Designing a minibinder against a Brevundimonas TfoX/Sxy family protein

The target is a TfoX/Sxy family protein from an unclassified Brevundimonas, possibly a single domain of it. Its site consists of an exposed strand near the N-terminus and a largely hydrophobic surface alongside.

Target sequence: MIFALLDDGVVWLKGDDALGEAFVAAGSRPFTFPTKDGRTMSMSYWTLPETALDDPEEAVAWARRSLEVAVKKASGKKPRPVT

Starting binder, 89 residues: PRRIYIRPERGAPFAVDFTRDERRLLARLARRLRRRFRGVIVTARRRGDLYIFILRLPSGRTLIAISPDGDPDLDELERAFIGLAARNQ

Co-folded model of the target and the binder:
């Protein structure tokens, strides 16, 4: 599972329905892109809120929530890592 | 810590210590991305438990995707890179 994307200084974080609503409330935008068919597609990623850009603790909190979403989606039959 | 070895069509990157399954995954990802983007370089790094996938476009842009494990969904990863690249066209 992917939980973060980076492109030219923009950070995108994975969300689910609930986390996506929190991102919207914080002013984040959803990840959308054009396809060759002229349609607009979306993926379940959201910009890091602007308030987090100068608040490392807030940025880490958002990233931690996104990581939890990604881990939940992977948690079906995934075995625990062996170290 | 582990490193990943991905050899681009040009150049000689350093060897990395990844499992056989991880190297096969990255080879498949690189093959998929090269069909969509000419002249791209696909690399990956491991930092702690995170896997960092790096796509360098010929334009010089660097696109990054971060996974909490070594078995990401290749379709999701490919779509994410295609989507990131498409936003700037």
């Amino acid at each position: 599972m992917i939980f973060a994307l980076l492109d030219d200084g923009v950070v995108w974080l994975k969300g689910d329905d609930a986390l996506g609503e929190a991102f919207v409330a914080a002013g984040s935008r959803p990840f959308t892109f054009p396809t060759k068919d002229g349609r607009t597609m979306s993926m379940s990623y959201w910009t890091l809120p602007e308030t987090a850009l100068d608040d490392p603790e807030e940025a880490v909190a958002w990233a931690r929530r996104s990581l939890e979403v990604a881990v939940k989606k992977a948690s079906g039959k995934k075995p625990r890592p062996v170290t | 810590p582990r490193r990943i070895y991905i050899r681009p069509e040009r150049g000689a990157p350093f060897a990395v210590d990844f499992t056989r399954d991880e190297r096969r995954l990255l080879a498949r990802l690189a093959r998929r991305l090269r069909r969509r983007f000419r002249g791209v370089i696909v690399t990956a790094r491991r930092r702690g438990d995170l896997y960092i996938f790096i796509l360098r476009l010929p334009s010089g842009r660097t696109l990054i995707a971060i996974s909490p494990d070594g078995d990401p969904d290749l379709d999701e990863l490919e779509r994410a890179f295609i989507g990131l690249a498409a936003r700037n066209q």

The binder's fourth strand pairs with the target's Phe3, Ala4 and Leu6 through backbone hydrogen bonds. Its second helix covers the target's Leu5, Trp12, Phe31, Phe33 and Met43, while binder Arg61 and Glu76 form salt bridges with target Asp7 and Lys14, respectively.

All structures and binding effects here come from computation, and none has been measured. Each variant is made by mutating the best binder so far, the incumbent, and is compared with it.

Problem: What does leucine 84 to proline do in the second helix?

Solution: It is predicted to be neutral and is not kept. Leu84 rests on the target's Leu5, Asp7 and Phe31, whereas proline touches Trp12 and Phe31. Binder Arg87 loses its packing on those two aromatics and Glu76 leaves target Ile2, but binder Asp69 and Asp71 gain hydrogen bonds to the backbone of target Met1. The gains may offset the losses.

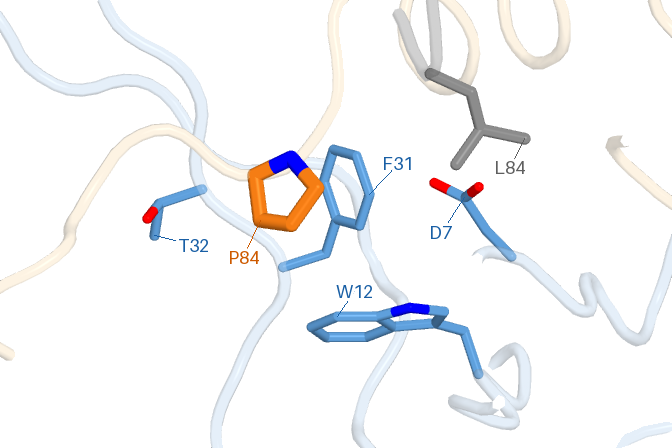
Leucine 84 to proline near target Asp7, Trp12, Phe31 and Thr32, with the old binder laid onto the new pose, the old side chain gray, the new one orange and target residues blue. Each close-up shows one of several predicted models, with close polar atoms joined by dashes; only those that persist from model to model count as bonds in the text.

Problem: How do serine 67 to lysine, aspartate 69 to asparagine, proline 72 to alanine and alanine 86 to asparagine fare together?

Solution: Predicted affinity is about the same, so the incumbent stays. Lys67 trades serine's hydrogen bond to the target's Met1 backbone for packing on Met1 and Ile2. Positions 69 and 72 lose faint contacts, and Asn86 only grazes target Pro34, where alanine packed. Binder Pro68 reaches target Val71, while Glu76 loses its links to target Lys14 and Tyr45, which seem dispensable in this combination.

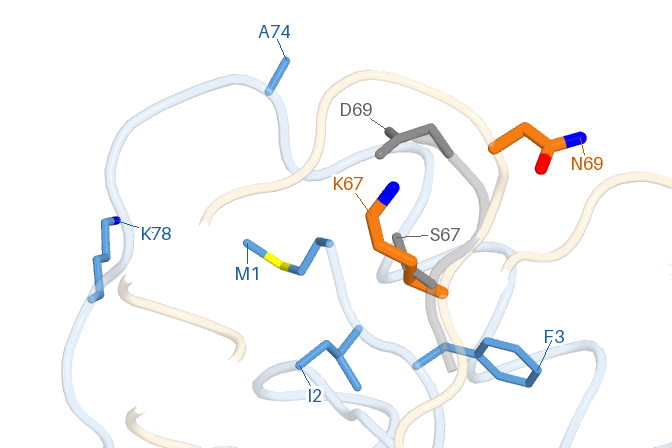
Serine 67 to lysine and aspartate 69 to asparagine, with target Met1, Ile2, Phe3, Ala74 and Lys78.

Problem: What follows from isoleucine 66 to methionine in the pairing strand?

Solution: The variant ranks level with the incumbent and is set aside. Methionine keeps the backbone hydrogen bonds and packing with the target's Phe3 and Ala4 but loses Leu6. The backbone pairing probably matters more than the exact hydrophobic side chain.

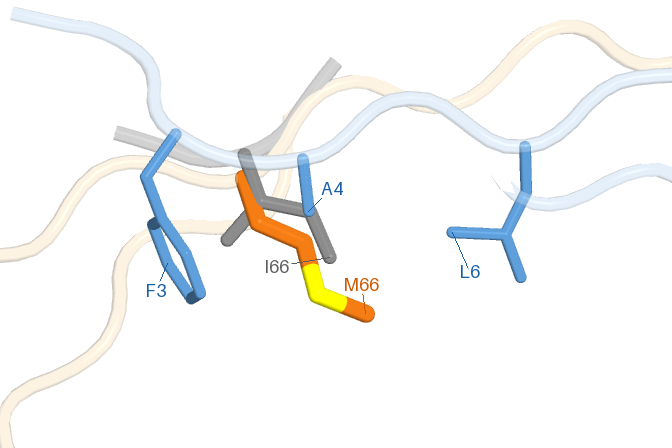
Isoleucine 66 to methionine, with target Phe3, Ala4 and Leu6.

Problem: What about isoleucine 64 to alanine, on the same strand?

Solution: Predicted affinity increases, and this variant becomes the incumbent. Like isoleucine, alanine packs on the target's Leu6 and pairs with its backbone, while binder Glu76 loses its hydrogen bond to target Tyr45. These contacts do not explain the gain, though a smaller side chain may let the strands settle together more easily.

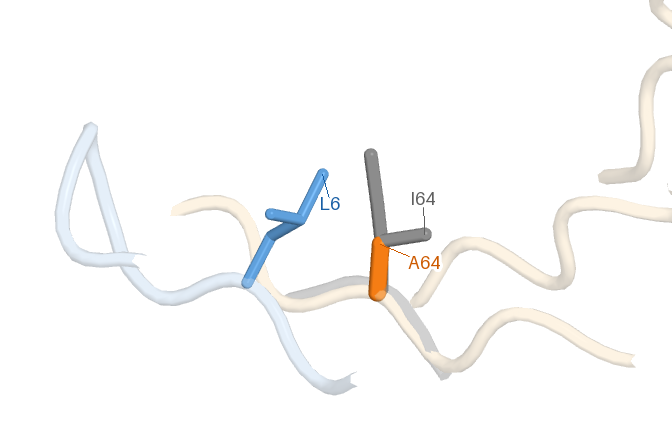
Isoleucine 64 to alanine, with target Leu6.

Problem: What is the joint effect of arginine 61 to aspartate, isoleucine 66 to methionine, aspartate 73 to glutamate and leucine 77 to tyrosine?

Solution: The variant is expected to be a weaker binder and is dropped. Asp61 loses the salt bridge to target Asp7 and brings a like charge to that area. Tyr77 scarcely reaches target Ile2, where leucine packed, and binder Ala64 and Met66 no longer pack on target Leu6. The pose shifts, with Glu73 engaging the target's Met1, Ile2 and Lys14. The charge reversal is a plausible cause, but it is not tested alone.

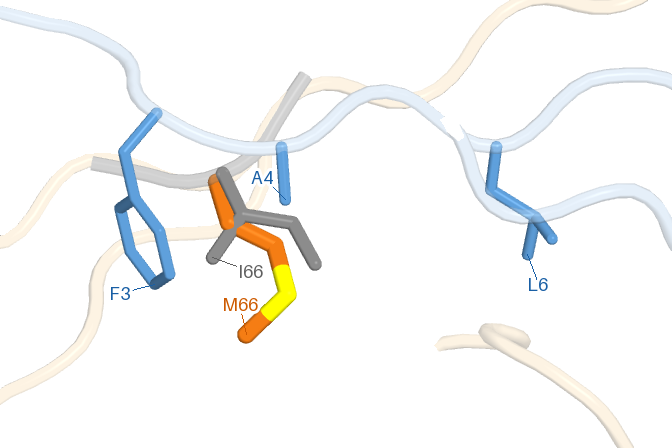
Isoleucine 66 to methionine in this variant, with target Phe3, Ala4 and Leu6.

Problem: How does leucine 63 to phenylalanine compare?

Solution: It is predicted to be neutral, leaving the incumbent in place. Either side chain lies against the target's Asp7, a charged residue that probably offers a larger ring little extra. Elsewhere contacts are exchanged, with binder Glu76 regaining target Tyr45 but giving up its packing on Met1 and its hydrogen bond to Ile2.

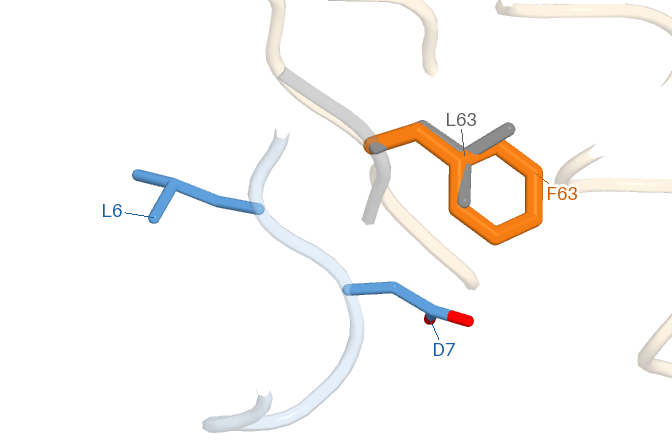
Leucine 63 to phenylalanine, with target Leu6 and Asp7.

Problem: What happens with isoleucine 66 to valine?

Solution: Predicted affinity holds steady, and isoleucine stays. The shorter valine loses the target's Leu6 but preserves the pairing and packing with Phe3 and Ala4, much as methionine does.

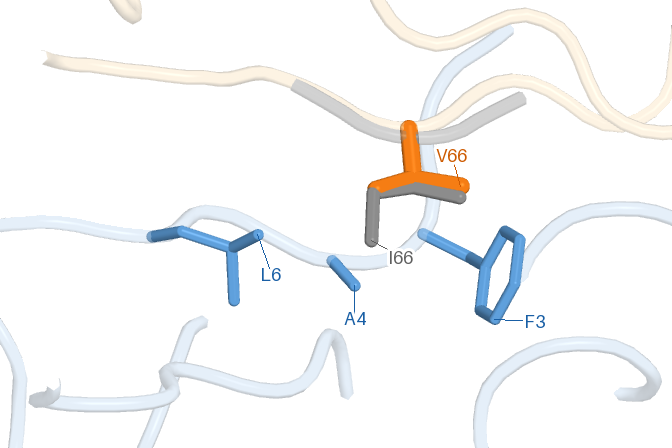
Isoleucine 66 to valine, with target Phe3, Ala4 and Leu6.

Problem: What does glycine 83 to alanine do in the second helix?

Solution: This mutation is expected to enhance affinity and is carried forward. Glycine only brushes the target's Phe31 and Phe33, whereas alanine packs on both and on Met43. Binder Arg61 also picks up target Asp8. The added methyl group probably fills a small hydrophobic gap, and alanine generally stabilizes a helix better than glycine.

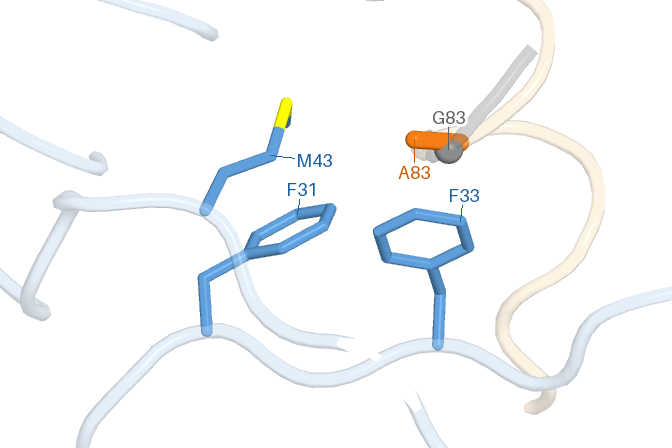
Glycine 83 to alanine, with target Phe31, Phe33 and Met43.

Problem: How does a variant fare with threonine 62 to arginine, alanine 64 to methionine, aspartate 69 to tryptophan and glutamate 76 to tyrosine?

Solution: It ranks lower and is discarded. Arg62 loses threonine's backbone hydrogen bonds with target Asp8, and Met64 still pairs with target Leu6 but no longer packs on it. Tyr76 replaces the salt bridge to target Lys14 with hydrogen bonds to Lys14 and Tyr45. Trp69 gains the target's Met1, Val71 and Ala74, but binder Pro68 leaves target Met1 and Phe3, and Ala83 leaves Met43. The added bulk may disturb the close fit, though no single mutation can be blamed.

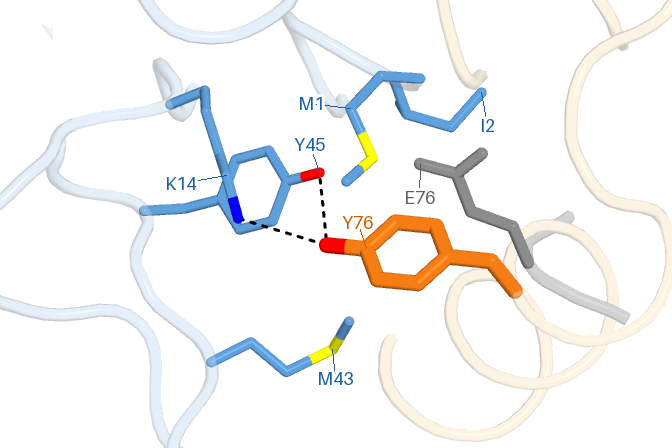
Glutamate 76 to tyrosine, with target Met1, Ile2, Lys14, Met43 and Tyr45.

Problem: What is the effect of arginine 10 to glutamate, in a binder loop?

Solution: The charge reversal is predicted to be neutral and is not adopted. Neither residue makes lasting contact with the target, which probably explains the indifference.

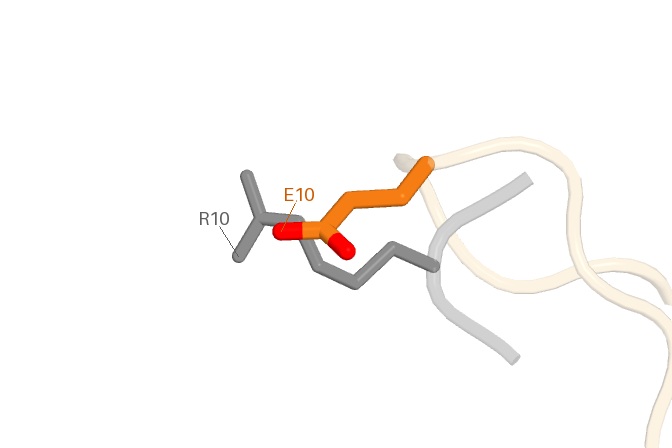
Arginine 10 to glutamate, with no target residue close enough to be drawn.

Problem: What does isoleucine 66 to valine do now that the binder carries Ala83?

Solution: Again the ranking hardly moves, and isoleucine remains. Valine holds the target's Phe3 and Ala4 and lets go of Leu6, further suggesting that this position need not reach Leu6.

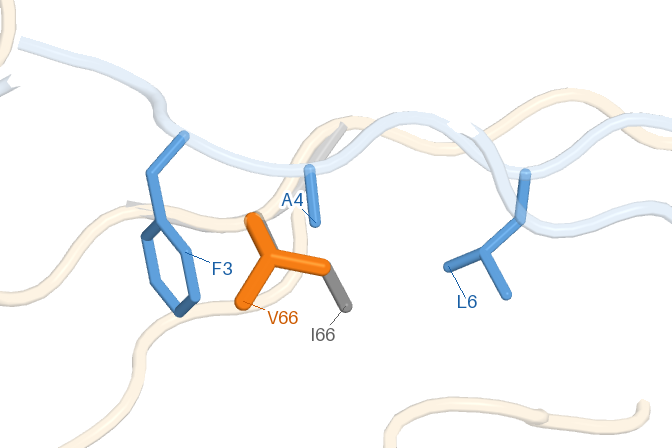
Isoleucine 66 to valine in the Ala83 background, with target Phe3, Ala4 and Leu6.

Problem: What comes of combining aspartate 17 to asparagine, alanine 65 to valine, proline 68 to alanine and leucine 84 to methionine?

Solution: The variant is expected to be a stronger binder and becomes the incumbent with all four mutations. Val65, well suited to a strand, adds the target's Leu5 to the existing Ile2 contact. Ala68 has the backbone NH that proline lacks, and it forms a backbone hydrogen bond with target Met1 while keeping Phe3 and Leu67. Met84 covers target Leu5 and Phe31 as leucine did, and Asn17 makes no steady contact. Binder Pro72 gains target Ile2, though contacts with target Asp8 thin out. Positions 65 and 68 are plausible contributors, but neither is isolated.

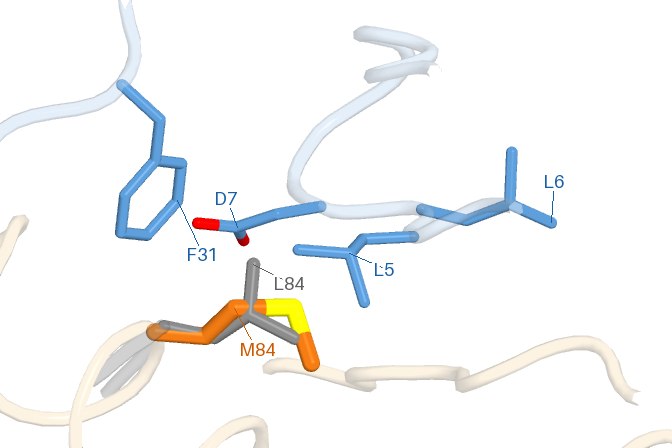
Leucine 84 to methionine, with target Leu5, Leu6, Asp7 and Phe31.

Problem: What results from valine 65 to methionine, alanine 68 to leucine, glutamate 76 to threonine and arginine 87 to leucine?

Solution: Predicted affinity decreases sharply, and the variant is rejected. It cannot be placed reliably on the target, so its contacts are unknown. In the incumbent, Val65 and Ala68 fit against the target's N-terminal segment, Glu76 pairs with target Lys14, and Arg87 spans target Trp12, Phe31 and Phe33. Altering all of these may remove too much support at once.

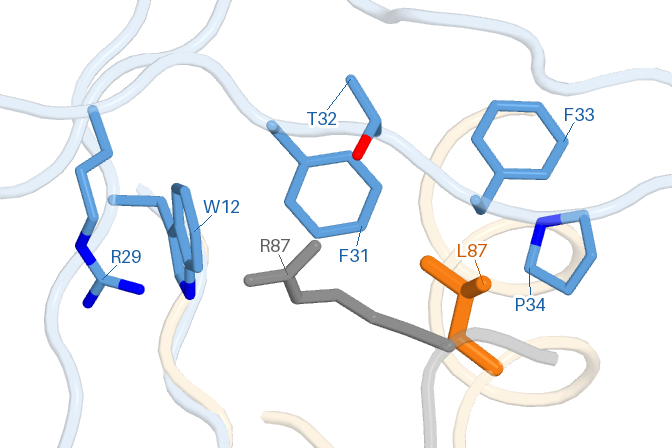
Arginine 87 to leucine, with the variant laid onto the earlier design's pose beside target Trp12, Arg29, Phe31, Thr32, Phe33 and Pro34.

Problem: What does arginine 87 to tryptophan do alone?

Solution: It is predicted to be deleterious, so arginine stays. Tryptophan retains the target's Trp12 and Phe31 and the hydrogen bond to the Thr32 backbone, but loses Phe33. Arginine's long, flexible chain may fit among these rings better than a rigid indole, and its positive charge can interact favorably with aromatic faces.

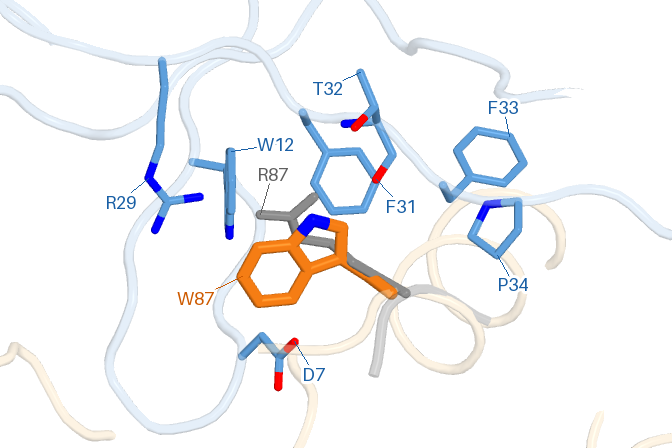
Arginine 87 to tryptophan, with target Asp7, Trp12, Arg29, Phe31, Thr32, Phe33 and Pro34.

Problem: What happens on reverting methionine 84 to leucine?

Solution: Predicted affinity is essentially unchanged, and methionine is retained. Both pack on the target's Leu5 and Phe31, and binder Thr62 recovers a hydrogen bond to target Asp8. The earlier four-mutation gain therefore probably owes little to position 84.

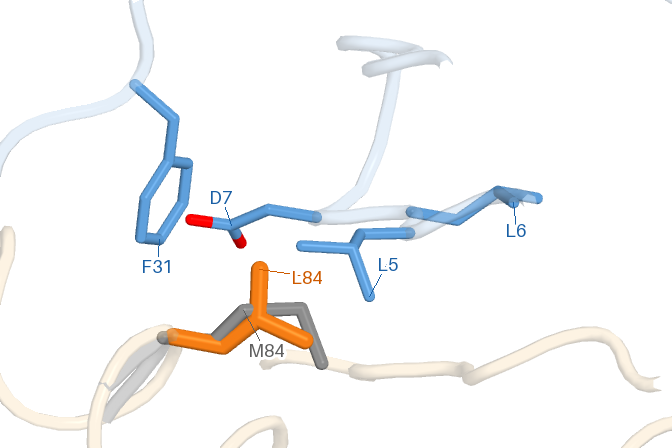
Methionine 84 to leucine, with target Leu5, Leu6, Asp7 and Phe31.

Problem: How does leucine 50 to isoleucine, in the third strand, compare?

Solution: It is expected to reduce affinity and is not kept. Isoleucine still packs on the target's Phe3, but binder Asp69 loses its hydrogen bond to target Met1 and Pro72 loses target Ile2. Branching nearer the backbone may subtly change how the binder meets the target's N-terminus.

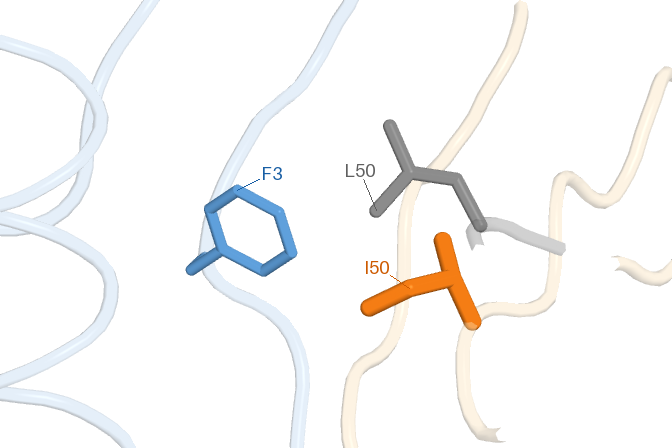
Leucine 50 to isoleucine, with target Phe3.

Problem: What is the outcome of serine 67 to phenylalanine, glutamate 76 to glutamine, alanine 83 to leucine and arginine 87 to isoleucine?

Solution: The variant ranks far lower, and the incumbent stands. No trustworthy binding arrangement emerges. The mutations remove the serine that hydrogen-bonds to target Met1, the charge facing target Lys14 and the arginine on the aromatic patch, while Leu83 may overfill alanine's niche. Their separate effects cannot be told apart.

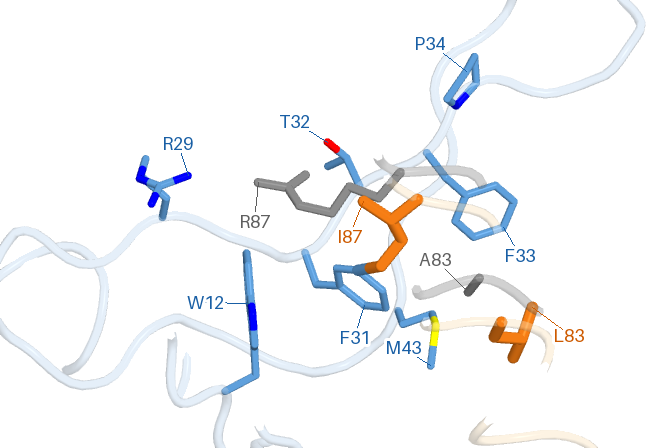
Arginine 87 to isoleucine and alanine 83 to leucine, with target Trp12, Arg29, Phe31, Thr32, Phe33, Pro34 and Met43.

The best design overall carries Asn17, Ala64, Val65, Ala68, Ala83 and Met84. It ranks far higher than the start, with a confidently predicted interface.

Final sequence: PRRIYIRPERGAPFAVNFTRDERRLLARLARRLRRRFRGVIVTARRRGDLYIFILRLPSGRTLAVISADGDPDLDELERAFIAMAARNQ

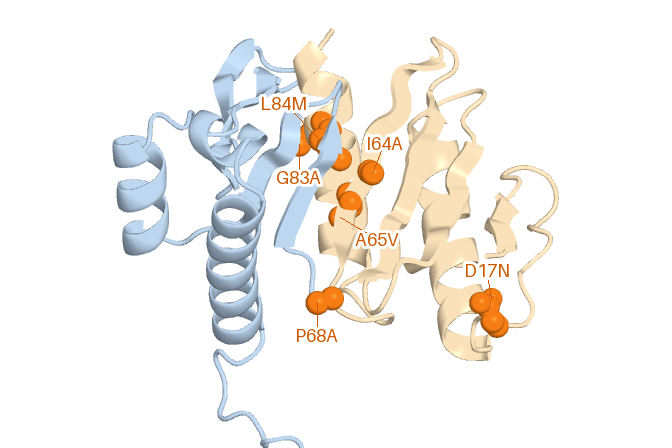
The final complex, with the target pale blue, the binder pale orange and side chains that differ from the start as orange spheres.

The predictions favor a binder strand that pairs with the target's backbone from Met1 to Leu6. Alanine is preferred to isoleucine at binder position 64, while 66 accepts isoleucine, valine or methionine. Val65 against target Ile2 and Leu5, and Ala68 bonded to target Met1, are favored as part of a group. Leucine suits position 50, over target Phe3, better than isoleucine.

On the binder's helix, the predictions favor a small alanine at 83 against target Phe31, Phe33 and Met43, leucine or methionine at 84 over Leu5 and Phe31, and arginine at 87 across the aromatic patch. They argue against glycine at 83 and tryptophan at 87. More tentatively, since the evidence comes from combined mutations, they favor keeping binder Arg61 and Glu76 opposite target Asp7 and Lys14, and avoiding bulky side chains at 64, 65, 68 and 83.